Designing a minibinder for a Coprothermobacter flavodoxin domain-containing protein

Target sequence: MQVQVIYVSRHGASKRYAEAIAEALDGEAQSVEQVESFWGDAIVFVAGVYNHKLNPDMLEFIQTHRSDLYGRMWAGVAISLIEDERTWNGGKIGGPIYVRQYLGLFDRPPLALANFPGAVDLDQLTEEEKSNIQELFQIMGEDPHSVDNVDTEKVWTLSNRIKEIARQC

Starting binder, 77 residues: QVEFDDLNDEEKEIAEDILELFFENYDPEEIKDKEKLWRYIWMYVEAFSLDTDLSQDSFEKIYEYLKDYTEEEYFNQ

Predicted structure:
């Protein structure tokens, strides 16, 4: 099984996870700008969450190439600061909710879905990103601060699940 | 037979979330084989269980409910 890992990363966390997943699955990690063809038997998508949505560049990439992705095995990964499901403003938010946004983009069910903790460096944010991050910390009940919660050990469970489910297909 | 009222509140929520997405993603014309339907439902429950610490009993109840419900909706008009 050949695995292609495709990522979009603004500040490096999604790239770090994508490279770890590719290593665990003996595949190759590529950013959406590097993808020239869809050669993987299975494709793993890795994207950060911004303003409670998967990175729009990833959503647009998948939608634009939907016919090329048809019939391929896939898995989806979301990277976010709000790791757990919770209620806010009368709706559900959090990593488990965000990663399910992949489901509407594909013609077949995923091999796996996972949400992983991300990172933020306040010094590297645009003004728009700062405003969004301030809201996220307010939701978590914390003062805004830089944090690196990236934990690439979490990719082991996902990678093993992908291998297991793919053998059943 | 597992009916909706046999599910606990967490199982009901997962089942409803899966159904909403599944019906949105797959029209009856796309799934004309019961084995394909059952496989797709299984894979959806598997995908949702990764992030939910789901017990084996809960997994089986959700799967059996969804299997029977979607089979009726897709094949028994």
């Amino acid at each position: 099984m050949q695995v292609q890992v495709i990522y979009v990363s603004r500040h490096g966390a999604s790239k770090r996870y994508a490279e770890a997943i590719a290593e665990a699955l003996d595949g190759e990690a590529q950013s959406v700008e590097q993808v020239e063809s869809f050669w993987g038997d299975a494709i793993v998508f890795v994207a950060g969450v911004y303003n409670h949505k998967l990175n729009p560049d990833m959503l647009e990439f998948i939608q634009t190439h939907r016919s090329d992705l048809y019939g391929r095995m896939w898995a989806g990964v979301a990277i976010s600061l709000i790791e757990d499901e919770r209620t806010w403003n009368g709706g559900k938010i959090g990593g488990p909710i965000y990663v399910r946004q992949y489901l509407g983009l594909f013609d077949r069910p995923p091999l796996a879905l996972a949400n992983f903790p991300g990172a933020v460096d306040l010094d590297q944010l645009t003004e728009e990103e700062k405003s969004n991050i301030q809201e996220l910390f307010q939701i978590m009940g914390e003062d805004p601060h830089s944090v690196d919660n990236v934990d690439t050990e979490k990719v082991w469970t996902l990678s093993n699940r992908i291998k297991e489910i793919a053998r059943q297909c | 037979q597992v009916e909706f009222d046999d599910l606990n509140d967490e199982e009901k929520e997962i089942a409803e979330d899966i159904l909403e997405l599944f019906f949105e993603n797959y029209d009856p014309e796309e799934i004309k084989d019961k084995e394909k339907l059952w496989r797709y439902i299984w894979m959806y429950v598997e995908a949702f269980s990764l992030d939910t610490d789901l017990s084996q009993d809960s997994f089986e109840k959700i799967y059996e409910y969804l299997k029977d419900y979607t089979e009726e909706e897709y094949f028994n008009q």

The target site combines a helix bearing R100 and L103, a loop around R108 and P109, a strand from A112 to N115, and a helix bearing R161 and I165. The binder meets it mainly through its first two helices. Residues numbered 85 and above are the target's, and all lower numbers are the binder's. Every structure and outcome here is computed, and none is measured. Each candidate is compared with the parent, the best design so far.

1. What does M43I do in helix 2, where methionine rests against the target's P109 and C169? Result: By the model, the candidate is less likely to bind, and it is dropped. No reliable pose emerges. A shorter, branched side chain may lack methionine's reach and flexibility.

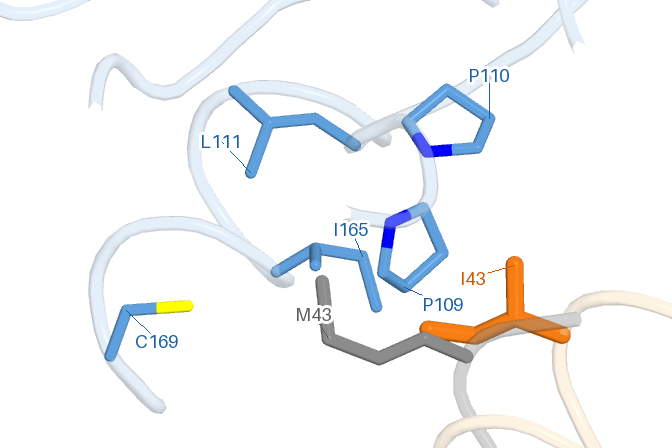
M43I near the target's P109, I165 and C169, with the old side chain gray, the new one orange and target residues blue. Here and below, any dashes link polar atoms that lie close in one sampled model; only those that persist from model to model count as bonds in the text.

2. How do Y26R and Y44G fare, when loop residue Y26 leans on the target's R108 and Y44, in helix 2, covers L103 and P109? Result: Predicted binding is far less likely, and the parent stays. The complex cannot be placed with confidence. Losing two aromatic rings probably strips away important packing, though their shares cannot be separated.

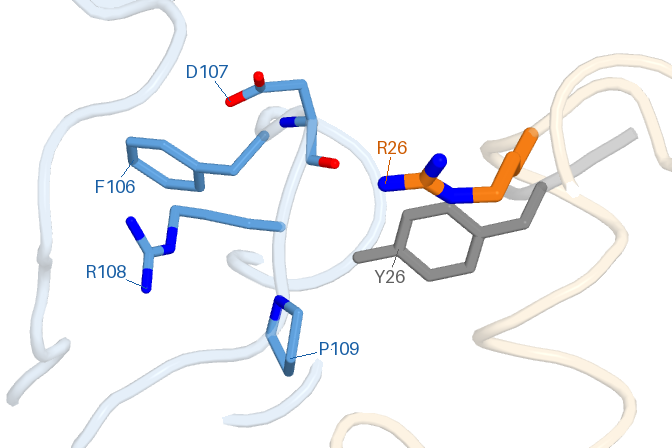
Y26R, laid onto the parent's pose, near the target's D107, R108 and P109.

3. What follows from L21M and D51E, where L21 in helix 1 touches the target's L103 and loop residue D51 touches P96? Result: The model finds binding about as likely as before, so neither is kept. Both contacts persist, and E51 adds a hydrogen bond to N115. These conservative replacements seem to do much the same job.

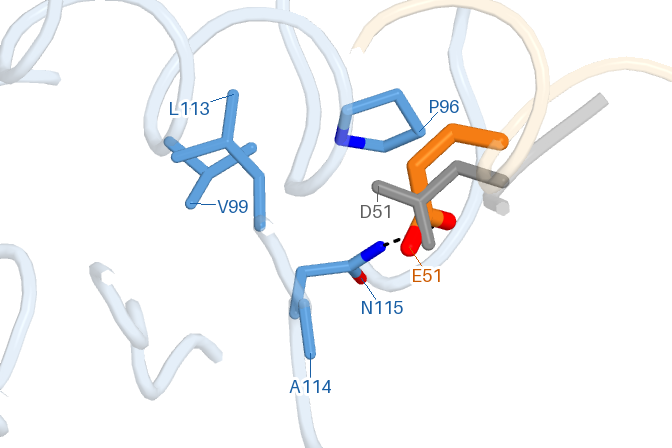
D51E near the target's P96 and N115.

4. What about F48M and D57E? F48, in helix 2, lies against the target's R100 and L103, while D57, in helix 3, has no lasting target contact. Result: This candidate is more likely to bind, by the model, and becomes the parent. M48 keeps both contacts and adds a backbone hydrogen bond to R100; E57 stays clear. A flexible chain may fit better than the ring, but neither replacement is tested alone.

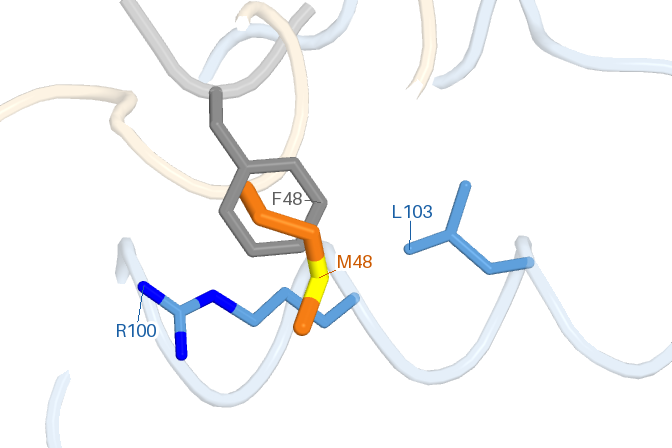
F48M beside the target's R100 and L103.

5. How does helix 2 take K36Q, Y40W and E46N? K36 has no regular target partner, Y40 lies on R108 and P109, and E46 forms a salt bridge with R161. Result: The predicted chance of binding rises, and all three carry forward. W40 keeps tyrosine's partners, Q36 remains free, and N46 only grazes L111, R161 and I165. The larger ring may cover the loop better, though credit is unresolved. The salt bridge appears dispensable.

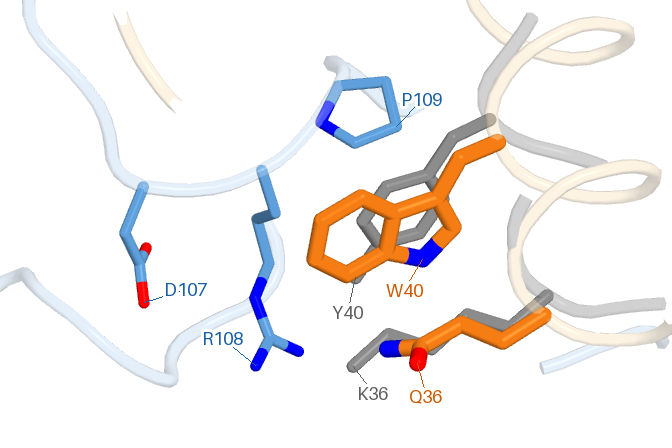
Y40W and K36Q, with the target's D107, R108 and P109.

6. What happens with L21H, at the leucine touching the target's L103? Result: The model rates binding less likely, so leucine stays. H21 still meets L103, while Y26 loses a hydrogen bond to D107's backbone and Y44 leaves P110. A rigid, polar ring may sit awkwardly here.

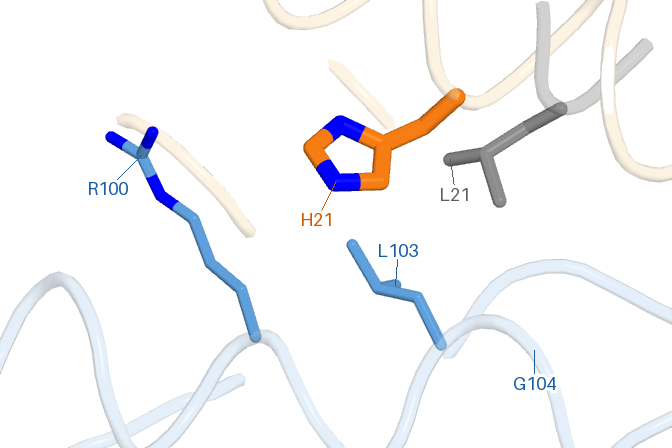
L21H near the target's R100, L103 and G104.

7. What comes of L21S, at that same contact with L103, together with F59L, at a helix 3 position without steady target contact? Result: Binding becomes more likely, by the model, and this is the new parent. S21 only brushes L103 and L59 stays away, while D17 settles against R100 and Y26 against R108 and P109. A small residue may let its neighbours seat better, although F59L could also contribute.

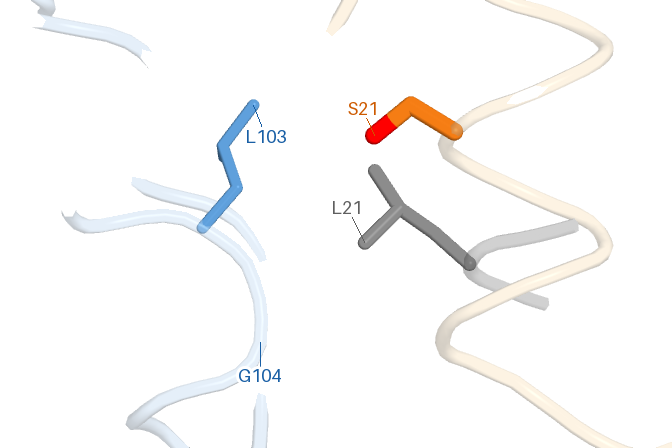
L21S beside the target's L103 and G104.

8. What does W40F do to the tryptophan spanning the target's R108 and P109? Result: The candidate is far less likely to bind, by the model, and is discarded. F40 reaches only P109, and Y26 loses its packing on both residues. Phenylalanine, smaller than tryptophan and lacking tyrosine's hydroxyl, probably covers too little of the loop.

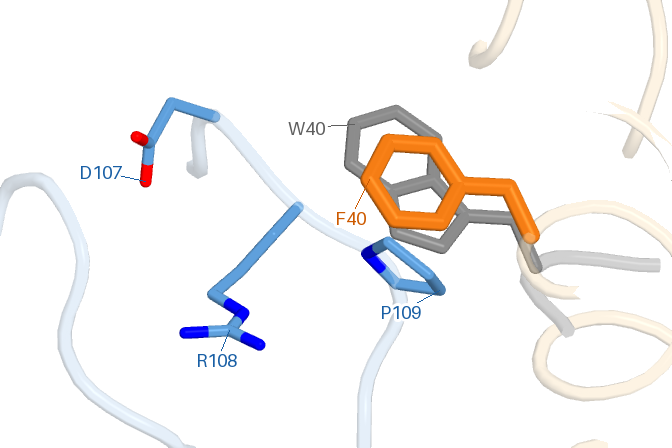
W40F near the target's R108 and P109.

9. How do Y26R and A47V combine? Y26 lies on the target's R108 and P109 and hydrogen-bonds to R108's backbone; A47, in helix 2, nestles against A112 and L113. Result: The modelled likelihood of binding falls sharply, and both are rejected. R26 makes only a hydrogen bond to D107's backbone, and V47 touches P110 and L113. Lost ring packing, a positive charge near R108 or crowding by valine could each be responsible.

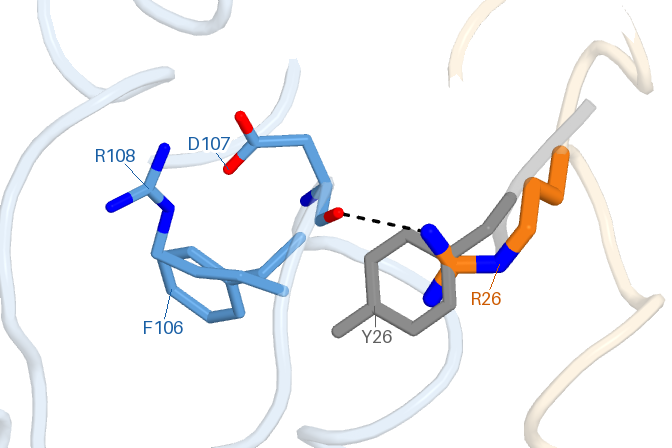
Y26R near the target's D107 and R108, with the old binder laid onto the new pose.

10. What is the effect of R39Y, where the helix 2 arginine just grazes the target's Q168? Result: Arginine stays, since the model makes binding much less likely. Y39 skims C169, while M43 loses I165 and C169, and Y26 loses P109. The ring may disturb M43's seat.

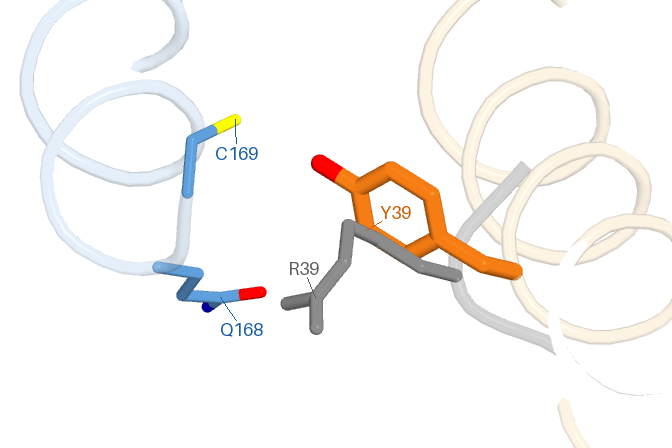
R39Y near the target's Q168 and C169.

11. What do M43S and Y44V bring? M43 contacts the target's P109, L111, I165 and C169, and Y44 contacts L103 and P109. Result: This pair is far less likely to bind, by the model, and is set aside. No dependable pose is found. Shrinking both probably hollows out the hydrophobic centre of the interface.

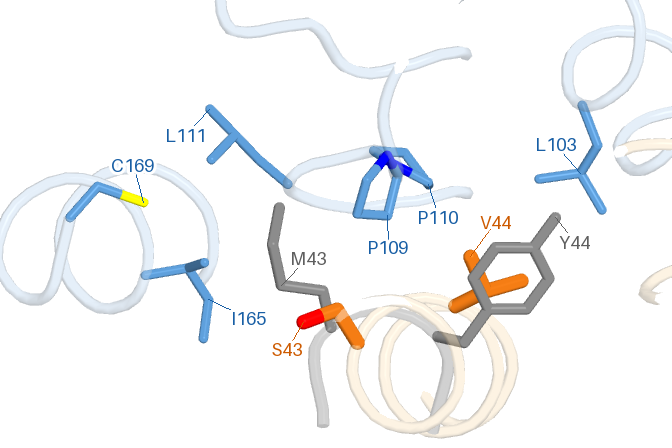
M43S and Y44V among the target's L103, P109, L111, I165 and C169.

12. What does A47V do alone, at the alanine facing the target's A112 and L113? Result: Predicted binding is much less likely, so alanine remains. V47 keeps both partners and adds P110, but N46 loses its backbone hydrogen bond to R161, and D17 its packing on R100. Extra bulk probably pushes the helix out of position, which could suffice to explain candidate 9.

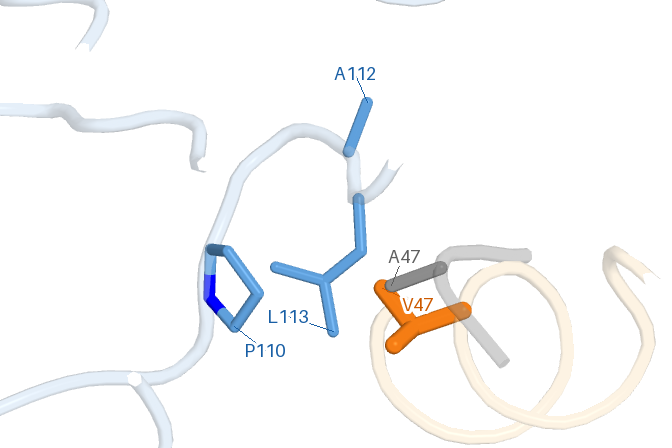
A47V against the target's P110, A112 and L113.

13. And A47S, at the same contact with A112 and L113? Result: By the model, this too is far less likely to bind, and the parent stands. S47 touches A112 and makes a backbone-to-backbone hydrogen bond with L113. Burying a hydroxyl may be costly; together with valine, this suggests a tight, nonpolar spot.

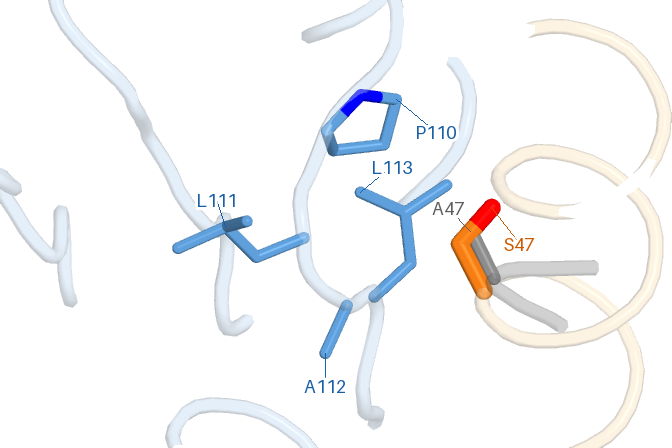
A47S against the target's A112 and L113.

14. How do Y44Q and S49A fare in helix 2, where Y44 covers the target's L103 and P109 and S49 lightly meets R161? Result: The model puts the chance of binding far lower, and neither is adopted. The pose is uncertain. Every candidate lacking Y44 loses a reliable pose, which points to the ring, though each carries a second replacement.

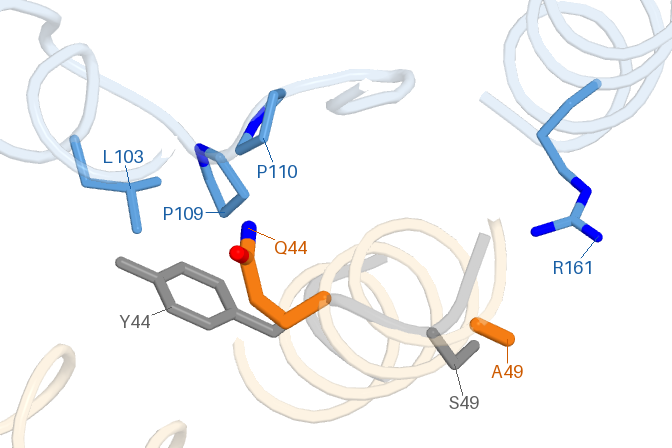
Y44Q and S49A, laid onto the parent's pose, near the target's L103, P109 and R161.

15. What changes with E13K in helix 1? E13 forms a salt bridge with the target's K92 but lies near the negative E85. Result: The candidate is more likely to bind, by the model, and takes over as parent. K13 forms a salt bridge with E85. Turning that repulsion into attraction seems to outweigh losing K92 and approaching the positive R100.

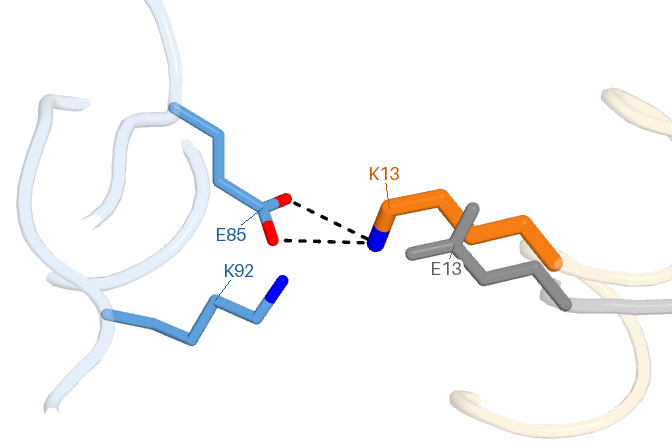
E13K with the target's E85 and K92.

16. What of I18V in helix 1 and K32E in a loop, where neither residue holds a target contact? Result: The predicted likelihood of binding is essentially unchanged, and the parent is retained. Both new residues stay off the target, which probably explains it, although N25 now touches L103.

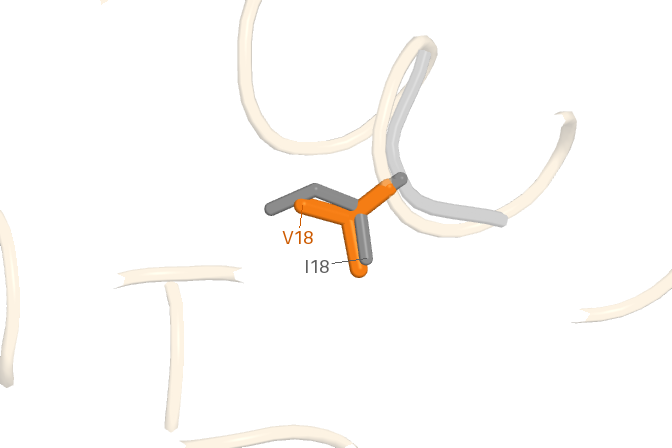
I18V, with no target residue close enough to draw.

The best design overall is candidate 15, carrying E13K, L21S, K36Q, Y40W, E46N, F48M, D57E and F59L. By the model, it is far more likely to bind than the starting design, and its interface is predicted with confidence.

Final sequence: QVEFDDLNDEEKKIAEDILESFFENYDPEEIKDKEQLWRWIWMYVNAMSLDTDLSQESLEKIYEYLKDYTEEEYFNQ

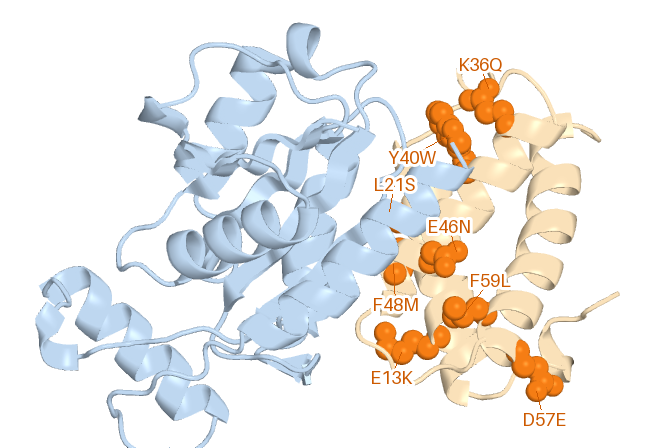
The final complex, with the target pale blue, the binder pale orange and side chains that differ from the start as orange spheres.

The predictions favor a hydrophobic face on helix 2, with aromatic rings gathered around the target's P109: tryptophan at 40 and, on less direct evidence, tyrosines at 26 and 44. They favor flexible methionine at 43, reaching L111, I165 and C169, and alanine at 47 against the strand, with M48 and L50 packing alongside. At the edges, lysine at 13 suits E85, D17 pairs with R100, and D51 hydrogen-bonds to N115. Position 21 can be small, and position 46 needs no salt bridge. The predictions argue against valine or serine at 47, phenylalanine at 40, isoleucine at 43, histidine at 21, tyrosine at 39, and giving up the rings at 26 and 44.